Mutating a nanobody against peptidase inhibitor I78

The target is peptidase inhibitor I78 from Sphingomonadales, or possibly one domain of it.

Target sequence: MRAHTLTLVALPLLAACTSVPEQPGQCDAAPAQSLLGEPYTEALGAKVQELTGSTILRPVHEGDPVTEDYRLDRVTVVWNDGRKVVKISCG

Starting nanobody: QVQLVESGGGLVQAGGSLRLSCAASGFTLSIKNMHWYRQAPGKEREWVAAIRSSDGATHYADSVKGRFTISRDNAKNTVYLQMNSLKPEDTAVYYCNVLRVSGGGSLYEYWGQGTQVTVSS

This is the structural model for those sequences.
Amino acid sequence: MRAHTLTLVALPLLAACTSVPEQPGQCDAAPAQSLLGEPYTEALGAKVQELTGSTILRPVHEGDPVTEDYRLDRVTVVWNDGRKVVKISCG
Amino acid sequence: QVQLVESGGGLVQAGGSLRLSCAASGFTLSIKNMHWYRQAPGKEREWVAAIRSSDGATHYADSVKGRFTISRDNAKNTVYLQMNSLKPEDTAVYYCNVLRVSGGGSLYEYWGQGTQVTVSS
């Protein structure tokens, strides 16, 4: 007089709630590419940071050494000897 | 005084096309950086497309690549957004934005009042 119902043990969701936290200050360089060739100033650098959504701005004179790290939240703005922006990139 | 006036919005069926215009007045052809943005109800304004005036280079948000084309007509002082293969998700107010960098490095930013685009399924 015992009904044995085979209960499928739905094993727990493995910690699938561990979505990778969204990195603060993601960087997308596409909105800022329109500023290539413009004279570099602190104001332009701030605008590039805003357009890219980055939390870190790294202004670089072309040819100066930079760190070899990669930061998802950093925009790098390179200007040449004529003080013109030549590269805008994330990393 | 600088003014930007968007036009060309309206109601269109999904899969249809619209061409938006942004007519600029009050400044010269030294305008270098023009953008389109959009804002859907209850959402933050998002960047859509940009054109660099010096060489005409164009850039697009991933959500619109292959469907939208930004262009300009310097004789008319006008920037366009050609929107093809429209989806209900493209429903928004579309804004024209000009970012001008002076020779002294000062930044000037100008916004239009927007034009409504509604895409029905």

All structures and binding changes here are computational predictions, not observations. Numbering runs sequentially along each chain.

The nanobody sits on a mostly helical patch. Its framework W47 rests on target A30 and P31. In CDR1, N33 and H35 hydrogen-bond to target E38 and S34, respectively. In CDR2, R52 and H59 meet target Q33. In CDR3, L99, V101 and L107 supply hydrophobic packing, and E109 pairs with target K47. Each trial mutates the nanobody and is compared with the parent sequence, the best design so far.

Trial 1. Variant S53->R + H59->F + G105->D gives a large predicted affinity loss. In the parent, H59 lies against target Q33, G105 grazes target T41 and A43, and S53 makes no lasting contact. The variant cannot be placed reliably, so contacts do not explain the loss.

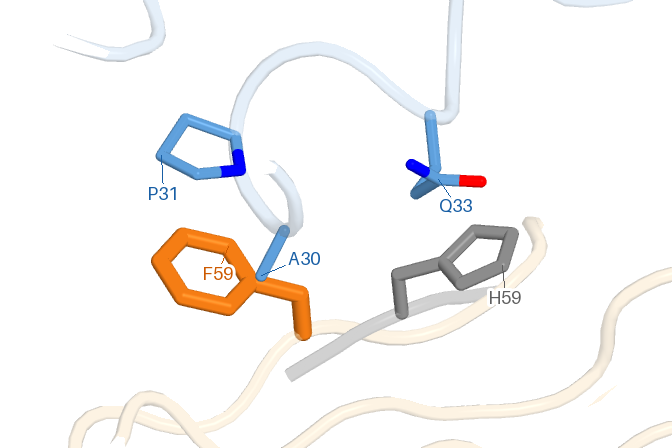
H59->F near target A30, P31 and Q33, with the old side chain gray, the new one orange and target residues blue. The close-ups each come from a single predicted structure, whose polar contacts are dashed; the discussion ignores those that don't recur across predictions.

Trial 2. For R52->K + L107->Y, predicted affinity declines steeply from the parent's. R52 hydrogen-bonds to the backbone of target Q33 and packs against target S34 and L36. Lysine keeps the charge but lacks the flat guanidinium group, while tyrosine adds bulk beside target A43 and K47. Either might hurt, but the variant's position is uncertain.

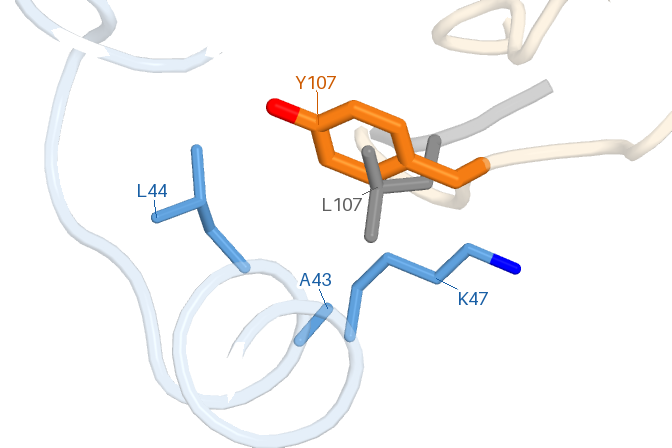
L107->Y, overlaid on the parent's pose, near target A43, L44 and K47.

Trial 3. I51->Y + L107->W is predicted to be a major setback. Large rings replace I51, which only brushes target S34, and the leucine covering target A43 and K47. Crowding is plausible, though no dependable pose shows it.

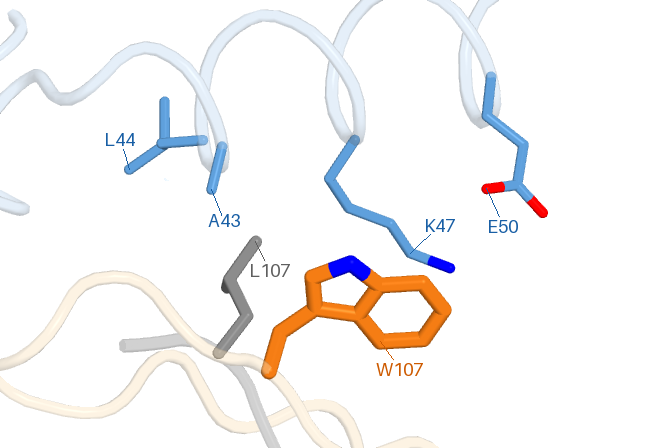
L107->W near target A43, L44, K47 and E50.

Trial 4. Should N33->L + I51->P + R52->N + V101->I be made, recognition of the target is expected to deteriorate. Leucine cannot make N33's hydrogen bond to target E38, asparagine lacks R52's reach, and proline may distort the start of CDR2. Isoleucine enlarges the side chain facing target E38, P39 and L44. The binding mode is unresolved.

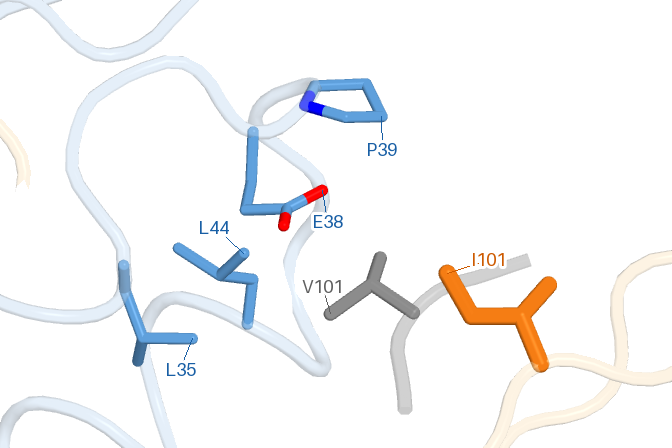
V101->I, overlaid on the parent's pose, near target L35, E38, P39 and L44.

Trial 5. Variant V101->L + G105->D + E109->D brings a heavy loss of predicted affinity. All three mutations lie in CDR3. Aspartate is a carbon shorter than glutamate and may strain the salt bridge from 109 to target K47, but without a trustworthy pose this is conjecture.

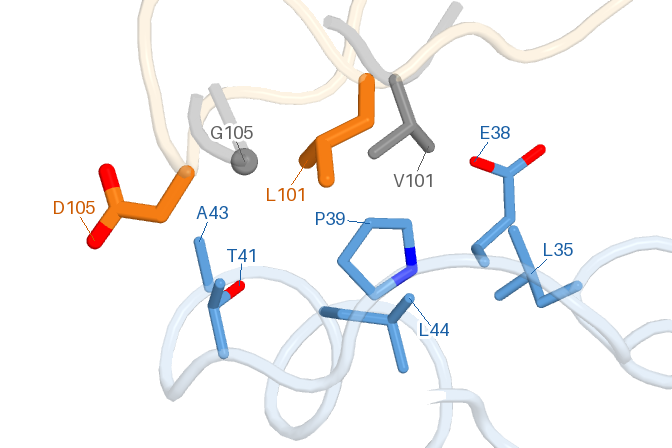
V101->L + G105->D near target L35, E38, P39, T41, A43 and L44.

Trial 6. With R52->L + V101->Y, modelled affinity falls far below the parent's. Leucine has no side-chain donor for the backbone of target Q33, and tyrosine may be too large for valine's place by target P39 and L44. No clear pose emerges.

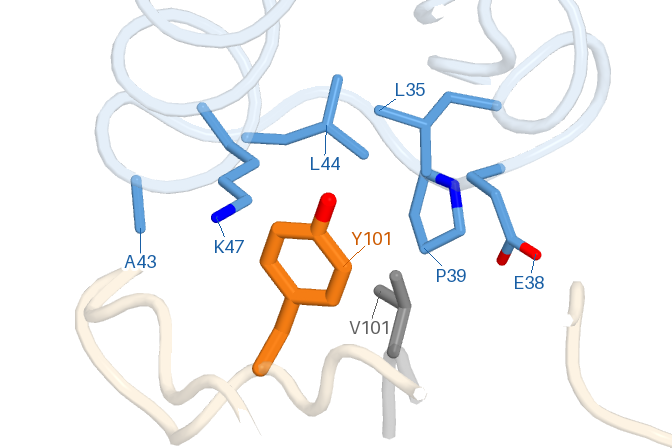
V101->Y, overlaid on the parent's pose, near target L35, E38, P39, A43, L44 and K47.

Trial 7. The prediction for A57->S + V101->I + G103->D is a severe setback. Of these positions, only 101 steadily touches the target. Losing a glycine could restrict CDR3, but the variant's placement is unreliable and the cause unknown.

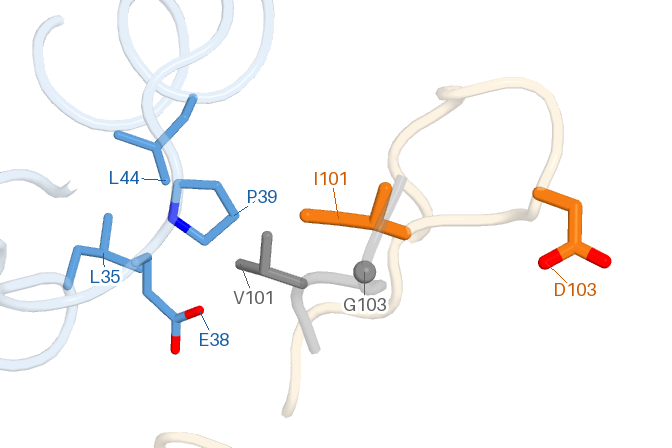
V101->I + G103->D, overlaid on the parent's pose, near target L35, E38, P39 and L44.

Trial 8. If I51->T + R52->K + S102->P + E109->F is introduced, predicted recognition deteriorates sharply. Phenylalanine cannot form the salt bridge to target K47, and the arginine bonded to target Q33 is gone again. I51 and S102 have only glancing contacts to lose. The model finds no convincing pose.

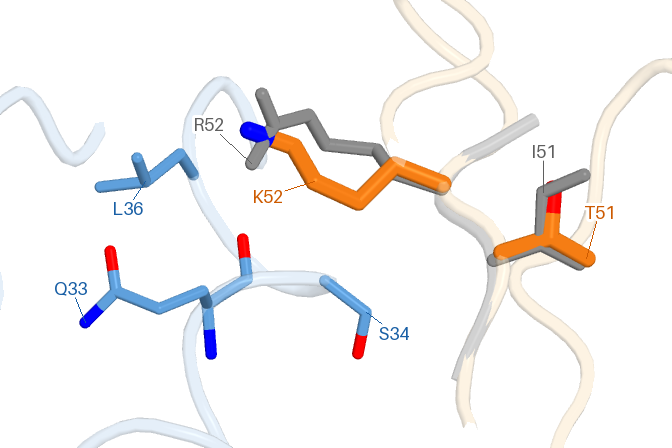
R52->K + I51->T, overlaid on the parent's pose, near target Q33, S34 and L36.

Trial 9. Variant N33->P + S54->V yields a predicted affinity gain. Proline gives up the hydrogen bond to target E38 but packs against target S34, L35 and E38. Valine reaches target G37, where serine had no steady contact. Nanobody S53 now hydrogen-bonds to target E38 and nanobody H35 meets target L51, while V101 eases away from target E38 and P39. The new packing and replacement bond probably outweigh the losses. Both mutations enter the parent sequence.

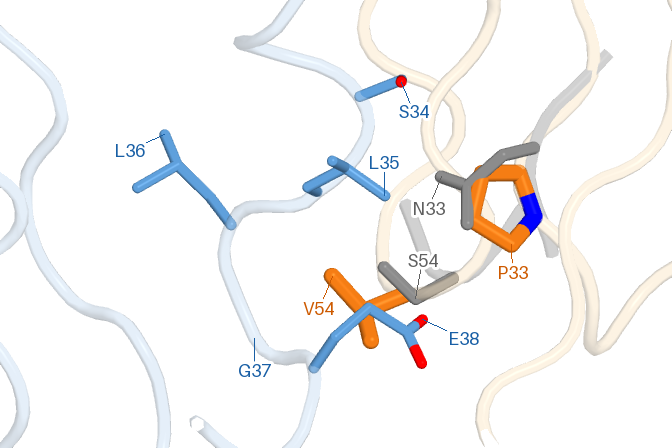
N33->P + S54->V near target S34, L35, L36, G37 and E38.

Trial 10. For G105->L + E109->D, computed affinity drops well below the new parent's. The backbone of G105 now hydrogen-bonds to target T41, which leucine might disturb, and the acid facing target K47 is shortened again. The pose is too uncertain to separate these possibilities.

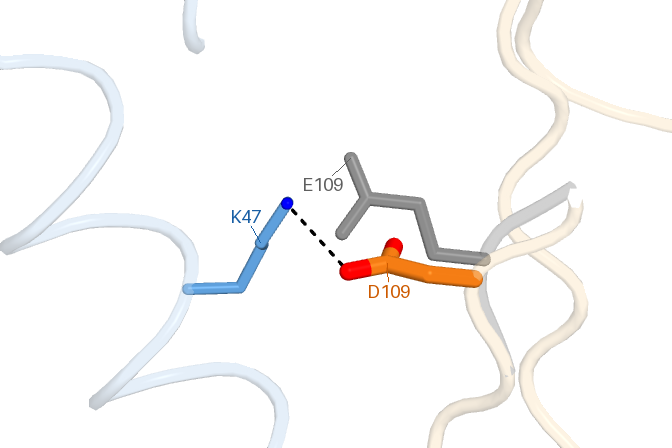
E109->D near target K47.

Trial 11. I51->F + R52->P + V54->W + L107->Y amounts to a large predicted setback. The nanobody adopts a different pose. W54 spreads over target L35, E38, A43, L44 and K47, P52 meets target P39, Y107 moves to target V86, and F51 has no stable contact. The tryptophan's broad contact apparently cannot make up for the lost arrangement, including R52's hydrogen bond.

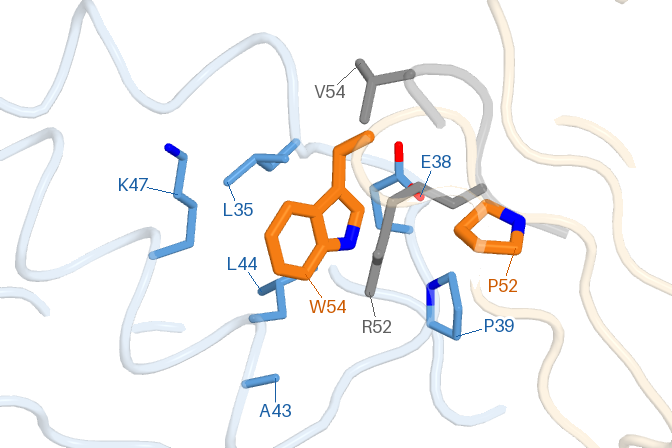
V54->W + R52->P, with the parent overlaid on the new pose, near target L35, E38, P39, A43, L44 and K47.

Trial 12. Should H35->D + R52->D + L99->M + S106->D be made, recognition is expected to suffer badly. Aspartates replace the hydrogen-bond partners of target S34 and Q33, and the added negative charge may repel target E38. Methionine also alters the side chain lying on target L35 and K47. No credible pose tests these ideas.

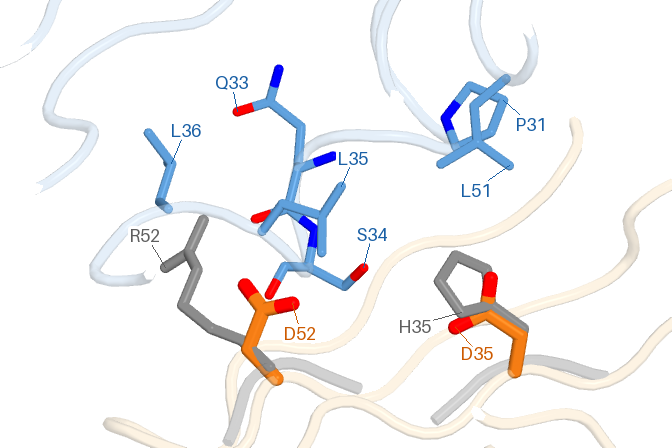
R52->D + H35->D, overlaid on the parent's pose, near target P31, Q33, S34, L35, L36 and L51.

Trial 13. Variant L99->F + G105->K + L107->R shows a large predicted affinity loss. Both leucines flanking target K47 are replaced, and the new positive charges may sit poorly near that lysine. The modelled placement is again doubtful.

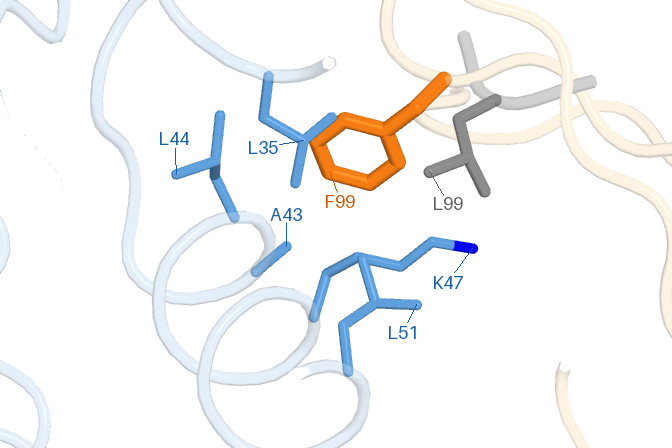
L99->F near target L35, A43, L44, K47 and L51.

Trial 14. With S53->R + H59->F + V101->L + G105->D, predicted affinity improves on the parent's. R53 replaces serine's hydrogen bond to target E38 with a salt bridge and packing. L101 settles against target E38 and L44, which valine had been only skimming. F59 keeps the contact with target Q33, and D105 touches target T41 in place of glycine's backbone hydrogen bond. On the debit side, nanobody P33 leaves target S34, and E109 nears the like-charged target E50. Three of these mutations lost in trial 1, so their value seems to depend on L101, the P33 and V54 background, or both. All four are carried forward.

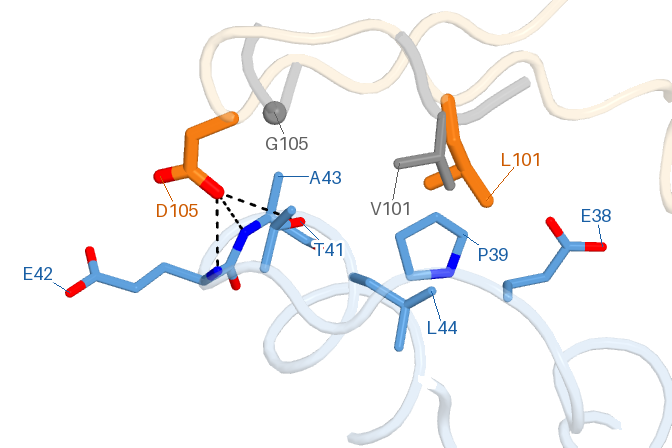
G105->D + V101->L near target E38, P39, T41, E42, A43 and L44.

Trial 15. L29->S + K32->Y + M34->T is a predicted improvement. None of these CDR1 positions steadily touches the target before or after, so contacts offer no explanation. A change in loop shape around nanobody P33 and H35 is one possibility. The variant becomes the parent sequence.

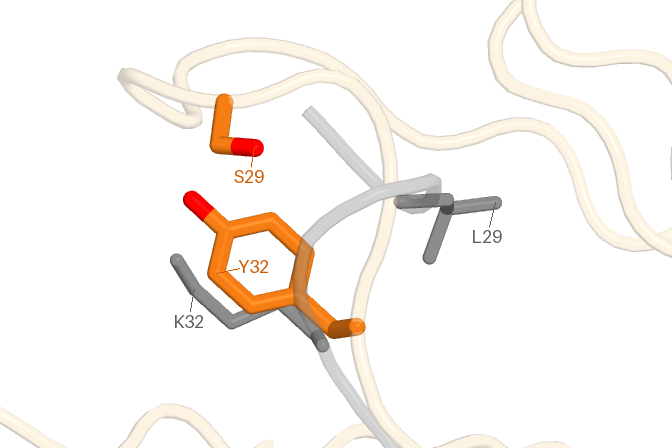
L29->S + K32->Y, with the parent overlaid on the new pose and no target residue close enough to draw.

Trial 16. If L99->V + L107->W is introduced, predicted recognition deteriorates greatly. The shorter valine scarcely reaches target L35 and K47, while tryptophan meets the same target A43 and K47 as leucine did. Lost packing at 99 is a likely cause, though W107 also featured in the trial 3 loss.

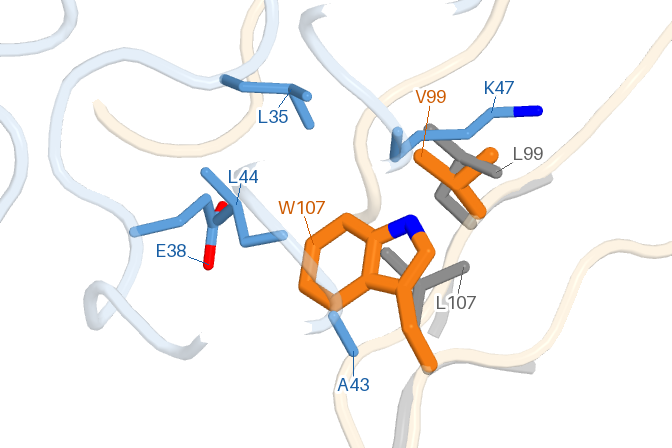
L107->W + L99->V near target L35, E38, A43, L44 and K47.

Trial 17. Variant P33->F + I51->D leads to a steep predicted affinity loss. Phenylalanine may not fit where proline nestles against target L35 and E38, and aspartate puts a charge at a position that usually faces the nanobody's core. No reliable pose supports either explanation.

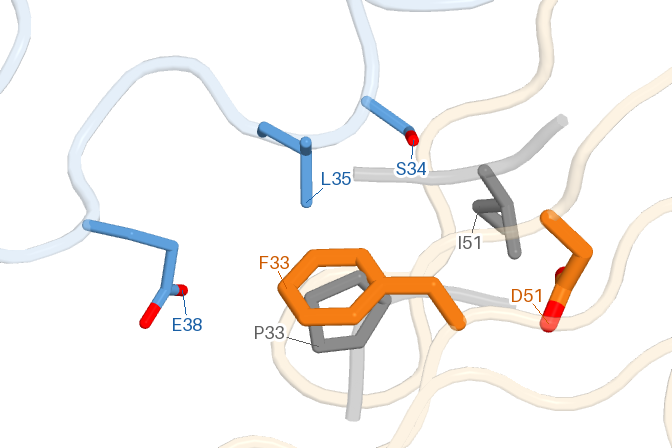
P33->F + I51->D near target S34, L35 and E38.

Trial 18. For R52->F + V54->Y + L99->Q + D105->Y, computed affinity declines far below the parent's. Phenylalanine cannot supply R52's hydrogen bond, and glutamine is polar where leucine covered target L35. Tyrosines add bulk beside target G37 and at 105, which by now only grazes target T41 and A43. The pose remains unsettled.

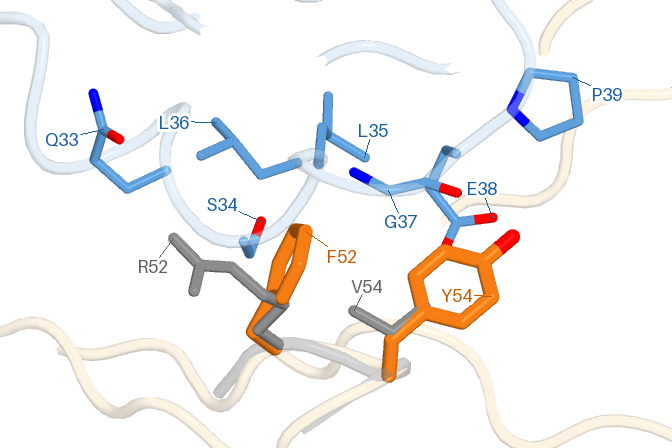
R52->F + V54->Y, overlaid on the parent's pose, near target Q33, S34, L35, L36, G37, E38 and P39.

The best design combines the mutations of trials 9, 14 and 15. It has a confidently modelled interface and is predicted to bind far better than the start.

Final nanobody: QVQLVESGGGLVQAGGSLRLSCAASGFTSSIYPTHWYRQAPGKEREWVAAIRRVDGATFYADSVKGRFTISRDNAKNTVYLQMNSLKPEDTAVYYCNVLRLSGGDSLYEYWGQGTQVTVSS

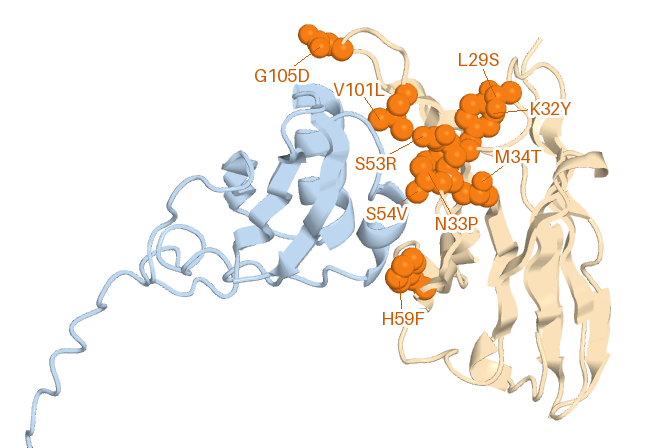
The final complex, with the target pale blue, the nanobody pale orange and side chains that differ from the start as orange spheres.

For this target, the predictions favor compact nonpolar side chains among a few polar anchors. The nonpolar set is proline at 33 against target L35 and E38, valine at 54 against target G37, and leucines at 99, 101 and 107 across target L35, A43, L44 and K47. Aromatic W47 and F59 cover target A30, P31 and Q33. The anchors are nanobody H35 to target S34, R52 to the backbone of target Q33, R53 to target E38, and E109 to target K47.

The predictions argue against replacing I51, R52, L99, L107 or E109, even conservatively, and against bulky rings at 33, 54, 101 and 107. Every such variant lost, but each carried several mutations, so these warnings apply most firmly to the combinations tried.